Interviewer: The starting design is a 73-residue minibinder against a HAD superfamily hydrolase from Eubacteriales.

The target sequence is: MILIFDLFETLVEDLSLDFNRGLKPLWEEHYKDKCSFDEIKAYGEELFAHMQALHKQGFEFPFVKDELPMYAKKYGGDVVSMSIEDEALFLSRCNTVRVYDGLADMLDDFSNKQIPMYVLSNSGFRAGALQIMLNCHGIGKYFDKVWSSADFGRVKPCTDYFESAVGEILNKYPESTRDEILFVGDTYETDITGAHNAGLKAAWINRQNASDIYGFATYQVRDVTGIVNICFAT

The binder starts as: GPKKRSPAQDRVYRALEGESDEVFEADVVIVDILNNSEDPDSEENLLLEEILDSLTVELLKLYYQWDAIDKAA

This is the structural model for those sequences.
């Protein structure tokens, strides 16, 4: 068995998402002399709408690669450069998260049983920044690789994104087969639909007891730790 | 002399001092207060935003310092 996890609302609970907590220090350092915070905040909202339109077409809007240049184009100056560490700080300012109860223990048990584990995330932040966030919360060490749509350019449920991850996994584990891969996620349209269309088994974290309208979920659980019963059922 | 803490202030101080089941989760406590606030522009909320930012910066600094020690070994 090989596991691929969604990140936000699967591994970590997103207790607060406020882009302006990252935008304010960025503005103070680079744009305070070029525009007011209210102006750049309003432009950030326009860029968020642009990102949503791109997502409907199956494309990401990477923060560092595509969004940061838009601020320089609008307000002048050099394009802000961010290392992975700079980006991780920006992400950490925007997203206050916590690891779901019992998850770290479950991942440790899976790691001790040599179950390969991966993350496949829709995020405007590069995989390196996501990795640092996971490391800071004590669970980053359990994953062989973290993918982000910021690096790939396409978003879940696009099949190309899933197939790229599956291809890397099966190249590393050539004796494994696609039916040994379980995708675990909370969002039906992106995670479960995408996994189904890529021919993967899907465990849906169905916290709200919503209907599996198309029957795409192979398994349903109430919380992420419920997958223990799937992985060790005999 | 010392004034009685607001419920929000008491919750944050207890998290910072390690006197709560929410120990080492001061950012979680601050975020909960901010999410439920009736006035996001109050002086208390603006101070909590500044404290949250400082905690975020310091936690990452501590992570990088610890990571550097591990790699140097």
């Amino acid at each position: 068995m090989i596991l691929i996890f969604d990140l936000f609302e699967t591994l970590v609970e997103d207790l607060s998402l406020d882009f302006n907590r990252g935008l304010k220090p960025l503005w103070e350092e680079h744009y305070k002399d070029k525009c007011s915070f209210d102006e750049i905040k309003a432009y950030g909202e326009e860029l968020f709408a642009h990102m949503q339109a791109l997502h409907k077409q199956g494309f990401e809007f990477p923060f560092v690669k595509d969004e940061l240049p838009m601020y320089a184009k609008k307000y002048g100056g050099d394009v802000v450069s961010m290392s992975i560490e700079d980006e991780a700080l920006f992400l950490s300012r925007c997203n206050t998260v916590r690891v779901y109860d019992g998850l770290a223990d479950m991942l440790d048990d899976f790691s001790n049983k040599q179950i390969p584990m991966y993350v496949l995330s829709n995020s405007g932040f590069r995989a390196g920044a996501l990795q640092i966030m996971l490391n800071c919360h004590g669970i980053g060490k359990y994953f062989d690789k973290v993918w982000s749509s910021a690096d790939f350019g396409r978003v879940k449920p696009c099949t190309d994104y899933f197939e790229s991850a599956v291809g890397e996994i099966l190249n590393k584990y050539p004796e494994s087969t696609r039916d040994e891969i379980l995708f675990v996620g909370d969002t039906y349209e992106t995670d479960i639909t995408g996994a189904h269309n890529a021919g993967l088994k899907a465990a849906w974290i169905n916290r709200q007891n919503a209907s599996d309208i198309y029957g795409f979920a192979t398994y349903q659980v109430r919380d992420v730790t419920g997958i223990v019963n799937i992985c060790f059922a005999t | 002399g010392p004034k009685k803490r607001s419920p929000a202030q008491d919750r944050v101080y207890r998290a910072l001092e390690g006197e709560s089941d929410e120990v080492f989760e001061a950012d979680v406590v601050i975020v909960d207060i901010l999410n439920n606030s009736e006035d996001p522009d109050s002086e208390e909320n603006l101070l909590l935003e500044e404290i949250l930012d400082s905690l975020t910066v310091e936690l990452l600094k501590l992570y990088y310092q610890w990571d550097a020690i591990d790699k140097a070994a």

How does it sit?

Designer: It lays two helices against the target. On the first, D27, V28 and V31 cover the target's strand residues L15, S16 and T96, and N35 hydrogen-bonds to the L15 backbone. On the second, E49 and D53 form salt bridges with target R21 and R93, while L52, T56, L60, Y63 and Y64 rest against the target's helices. Every structure here is computed, and every statement about binding comes from a prediction of the interface, not a measurement.

Interviewer: What does L59H do, on the binder's second helix?

Designer: L59 has no lasting contact with the target. With histidine there, computed binding goes up sharply, and this mutant becomes the best design so far. H59 finds no steady partner either, and binder D27 eases off target T96, so the contacts don't explain the gain.

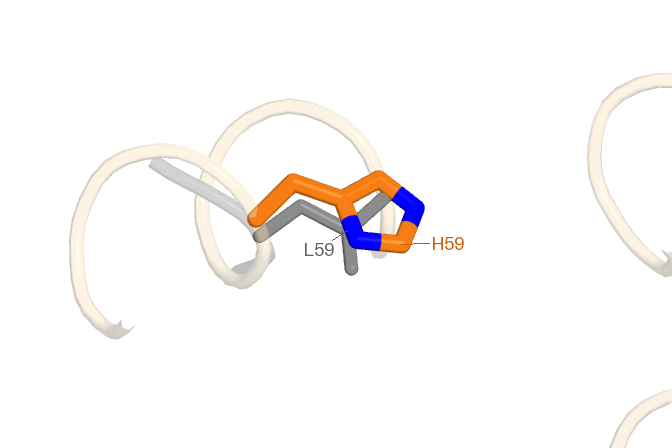
L59H, with the old side chain gray and the new one orange; target residues, blue in close-ups, are too distant to appear here. These views use one predicted model apiece and draw its polar contacts as dashes; the text counts only contacts that most of the models share.

Interviewer: With H59 in place, what about L34Q on the first helix?

Designer: L34 only grazes target R21. Predicted binding is far weaker with glutamine, so leucine stays. The mutant has no reliable placement on the target. Perhaps the leucine supports the binder's own fold, which a polar amide would do poorly.

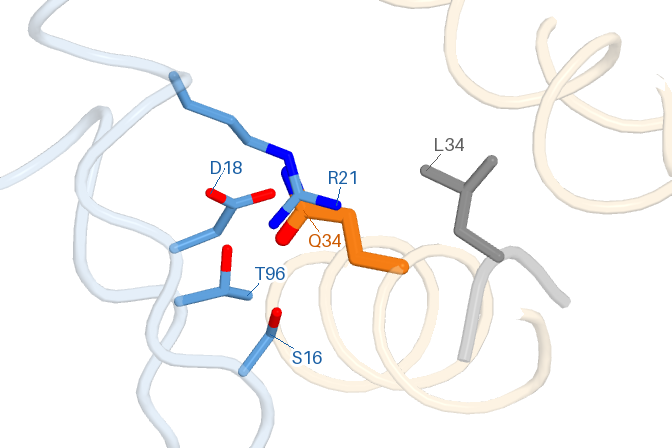
L34Q, shown with target S16, D18, R21 and T96.

Interviewer: And D53E together with Y64H?

Designer: D53 pairs with target R93, and Y64 lies against target E85 and I132. The calculation disfavors the pair, which is dropped. E53 keeps the salt bridge, while H64 holds E85 but loses I132. Binder D21 also picks up target V99 and H137. The smaller ring may cover its patch less well, though the two edits can't be separated.

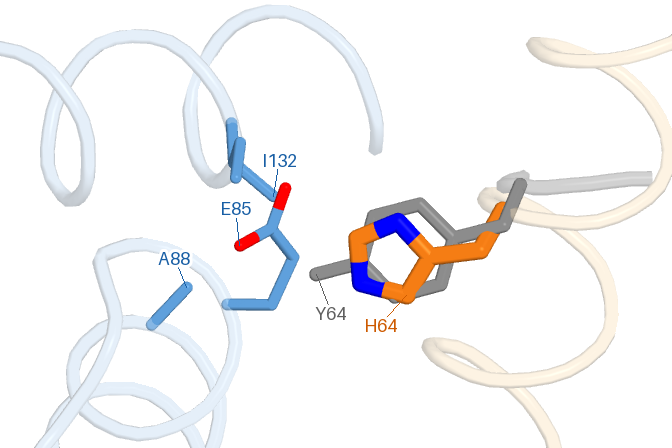
Y64H beside target E85, A88 and I132.

Interviewer: How does Y64L fare alone?

Designer: It replaces that same tyrosine over target E85 and I132. Predicted affinity is much lower, and Y64 remains. No dependable pose emerges, so I can only infer that hydrophobicity is not enough and that a broad, flat ring suits this surface.

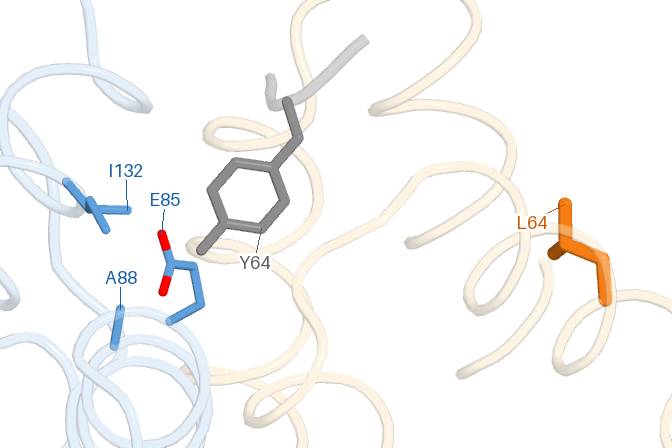
Y64L, with target E85, A88 and I132 nearby.

Interviewer: What about Y63E, next door?

Designer: Y63 nestles against target I132, N135 and C136 and hydrogen-bonds to N135. This mutant is predicted to bind far more weakly and is set aside. Glutamate still meets N135 and C136, but loses I132 and the hydrogen bond. Binder F24 also leaves target C136 and H137, although L60 gains target A88. A charged carboxylate probably makes a poor substitute for a ring on this partly nonpolar patch.

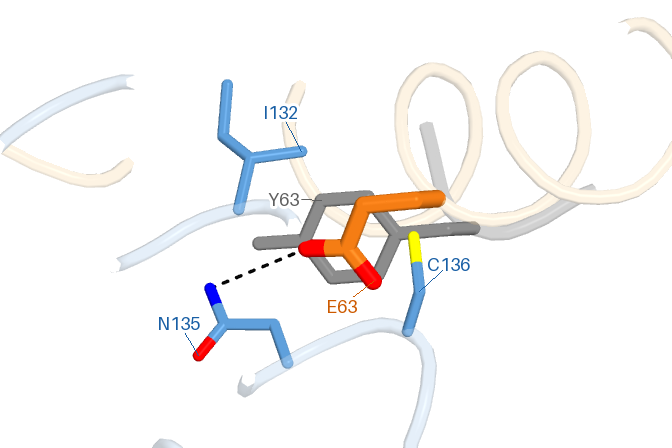
Y63E against target I132, N135 and C136.

Interviewer: Suppose the second helix takes both L52Y and V57Y.

Designer: L52 leans on target R21, and V57 just brushes target L89 and R93. Computed binding goes down steeply, so neither edit is kept. The binder can't be placed with confidence. Two bulky rings may crowd the interface, but either could be responsible.

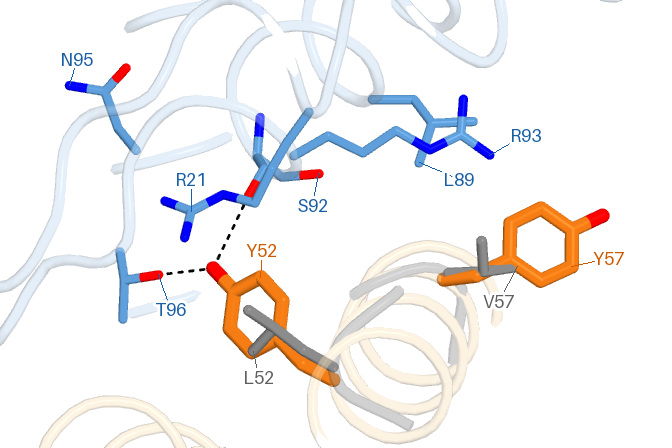
L52Y and V57Y among target R21, L89, S92, R93, N95 and T96.

Interviewer: And L52E by itself?

Designer: Again the leucine on target R21 is removed. The edit is strongly disfavored by the calculation, and L52 stays. Glutamate beside arginine might suggest a salt bridge, but there is no trustworthy pose to show one. Leucine probably fits against the arginine's hydrocarbon stem, and another acid near binder E49 and D53 may be unwelcome.

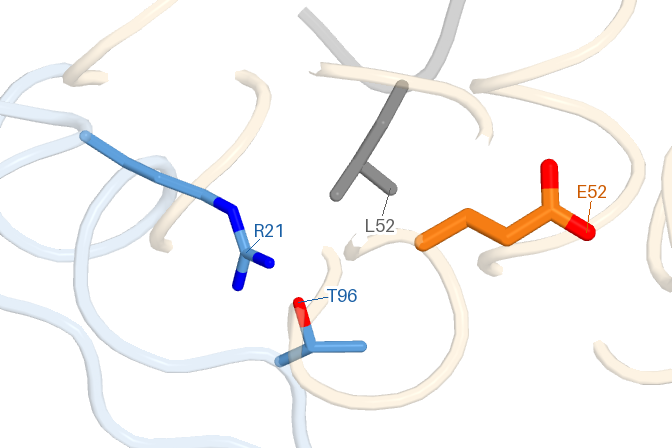
L52E near target R21 and T96.

Interviewer: What happens with L60I plus Y64G?

Designer: L60 sits on target L89, and Y64 on target E85 and I132. Predicted binding is much weaker, and both are discarded. I60 reaches target A88, L89 and S92, but G64 hardly meets I132. Elsewhere, binder V57 and D67 gain contacts while F24 loses target C136 and H137. Glycine removes the ring and tends to destabilize helices, a plausible cause, though not one isolated here.

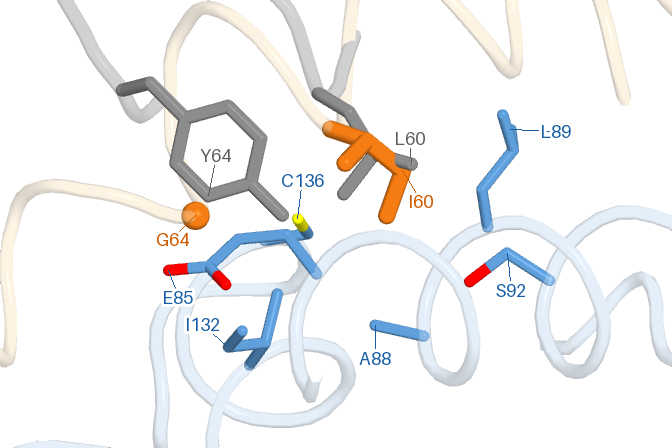
L60I and Y64G with target E85, A88, L89, S92, I132 and C136.

Interviewer: How about D53E paired with Y63H?

Designer: D53 has its bridge to target R93, and Y63 covers target I132, N135 and C136. The mutant's predicted affinity is far lower, leaving the best design so far unchanged. No convincing complex comes out. Histidine may be too short to do the tyrosine's job, but E53 could contribute too.

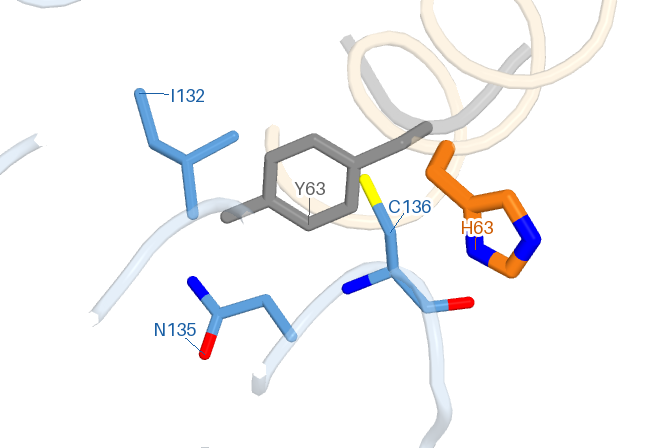
Y63H beside target I132, N135 and C136.

Interviewer: What does T56F do?

Designer: T56 lies against target S92 and R93, midway along the second helix's binding face. The calculation heavily disfavors phenylalanine, so threonine stays. With no secure pose to inspect, my inference is that the helices approach too closely here to admit a large ring.

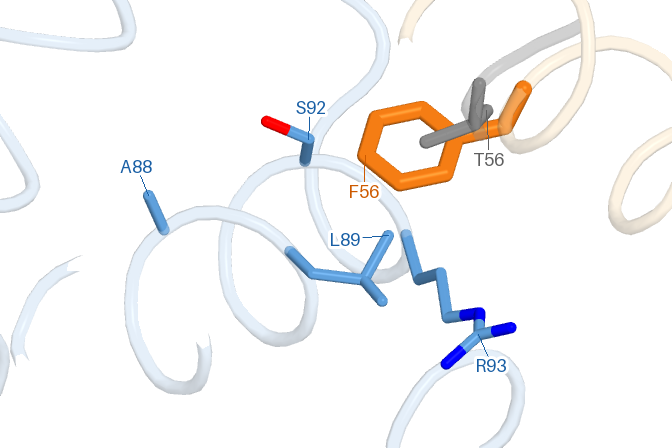
T56F, shown with target A88, L89, S92 and R93.

Interviewer: And V57L, one residue along?

Designer: V57 makes only glancing contact with target L89 and R93. Computed binding goes down, and valine is retained. Yet L57 settles onto L89, and binder H59 now touches target C136 and hydrogen-bonds to its backbone. These added contacts don't account for the decline.

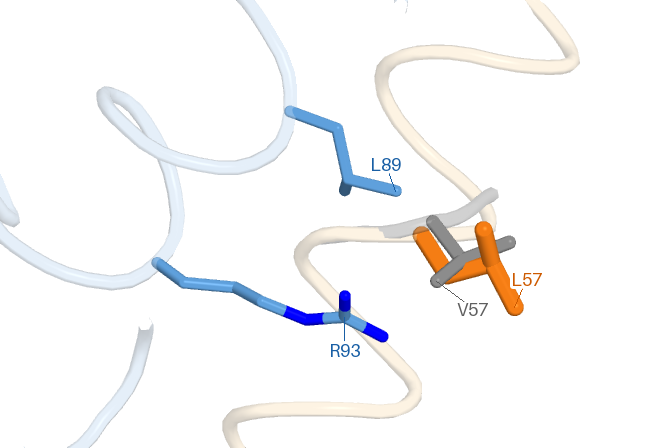
V57L next to target L89 and R93.

Interviewer: Back on the first helix, what about D27N with V31T?

Designer: D27 skims target T96, while V31 rests on target L15, S16 and T96. This mutant is predicted to bind more tightly, so both edits join H59 in the best design so far. N27 still only skims T96, and T31 keeps L15 and T96 but not S16. Binder H59 takes over from F24 on target C136. Removing a charge near the interface may help, but neither edit can be credited alone.

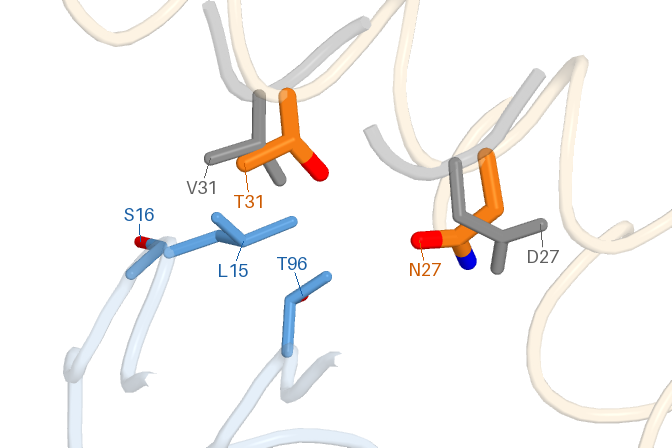
V31T and D27N with target L15, S16 and T96.

Interviewer: From that design, what does Y63N give?

Designer: Y63 still spans target I132, N135 and C136, with its hydrogen bond to N135. Predicted binding is far weaker, and tyrosine stays. The model finds no settled arrangement. Asparagine can also hydrogen-bond, which suggests that tyrosine's reach and ring surface matter as well.

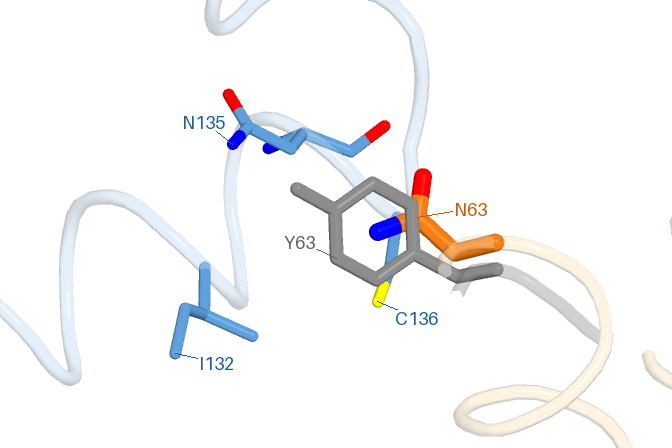
Y63N near target I132, N135 and C136.

Interviewer: And D53S combined with L60M?

Designer: D53 is salt-bridged to target R93, and L60 touches target L89. Predicted affinity is lower, so neither carries forward. S53 hydrogen-bonds to R93 in place of the bridge. M60 spreads over target A88, L89 and C136, binder V57 gains L89, and Y64 loses target I132. The cost could lie in the missing charge pair or in methionine disturbing its neighbor.

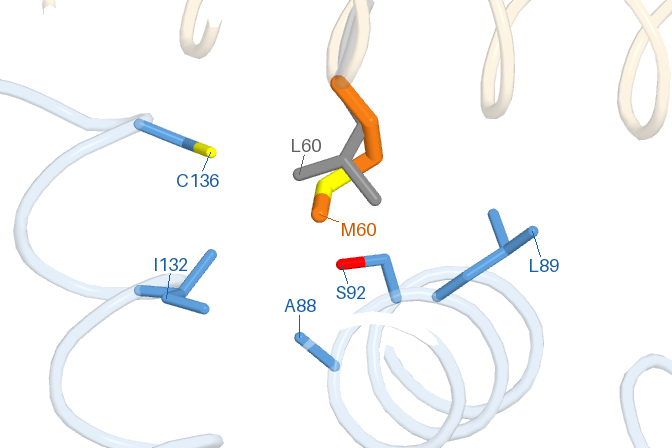
L60M among target A88, L89, S92, I132 and C136.

Interviewer: What about H59F?

Designer: H59 now rests against target C136. Computed binding is essentially unchanged, and histidine is kept. F59 touches both C136 and target H137. Either ring seems to serve, so histidine's polar nitrogens are probably not essential.

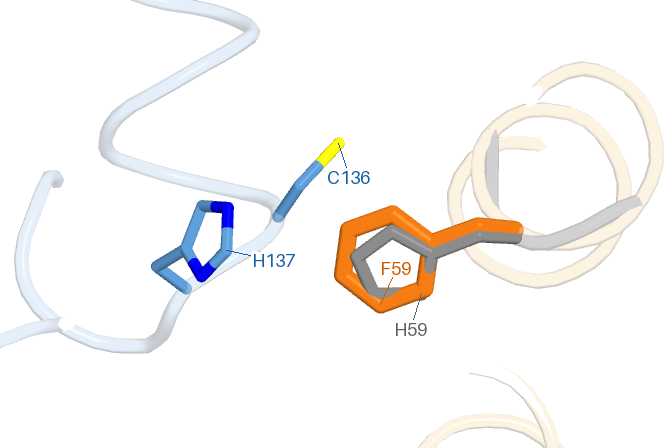
H59F beside target C136 and H137.

Interviewer: And T31V along with W66R?

Designer: T31 contacts target L15 and T96, and W66, on the second helix, lightly brushes target N135 and C136. The pair is favored by the calculation and becomes the best design so far. The restored V31 lies on target S16 and T96, while R66 scarcely reaches C136. Arginine may suit a peripheral position better than tryptophan does, but the contacts explain little and the edits aren't separated.

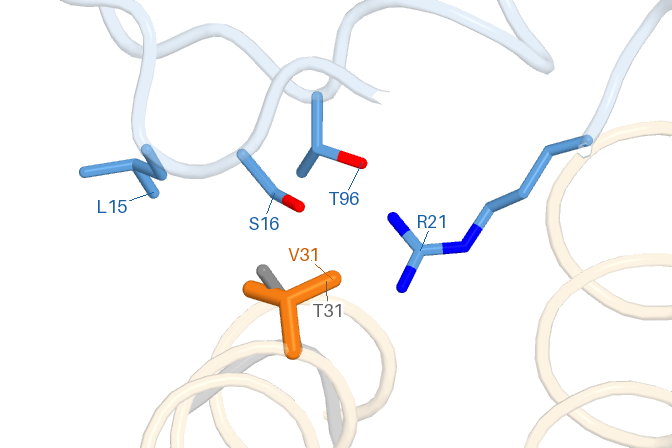
T31V with target L15, S16, R21 and T96.

Interviewer: Which design is best overall?

Designer: The one carrying D27N, L59H and W66R, with valine back at position 31. Its predicted binding is far stronger than the start's, and its interface is modelled with confidence.

Its sequence is: GPKKRSPAQDRVYRALEGESDEVFEANVVIVDILNNSEDPDSEENLLLEEILDSLTVEHLKLYYQRDAIDKAA

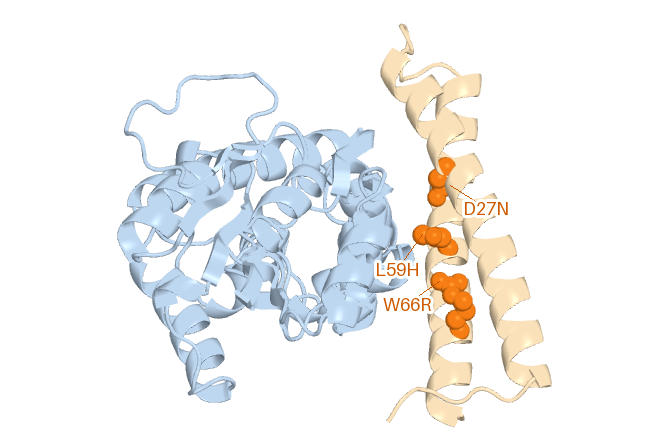
The whole final complex, with the target pale blue, the binder pale orange and side chains that differ from the start as orange spheres.

Interviewer: So what does this target want from a binder?

Designer: The predictions favor tyrosines at binder positions 63 and 64, the first over target I132, N135 and C136, the second over E85 and I132. Along the same helix they favor leucine at 52 against target R21, a compact threonine at 56 against target S92 and R93, and valine over leucine at 57. The favored design also keeps L60 on target L89 and the salt bridge from D53 to target R93, though those positions change only in paired edits. At 59, beside target C136, histidine is much preferred to leucine, and phenylalanine does about as well as histidine.

On the first helix, F24, V28, V31 and N35 meet the target's strands, and L34 is worth keeping despite its faint contact. N27 and R66 each belong to a favored pair, without individual proof.

The predictions argue against shrinking either tyrosine, putting glutamine at 34 or an acid at 52, and forcing a large ring into 56. They also warn against judging by contacts alone, since a mutant can gain some while its computed binding goes down.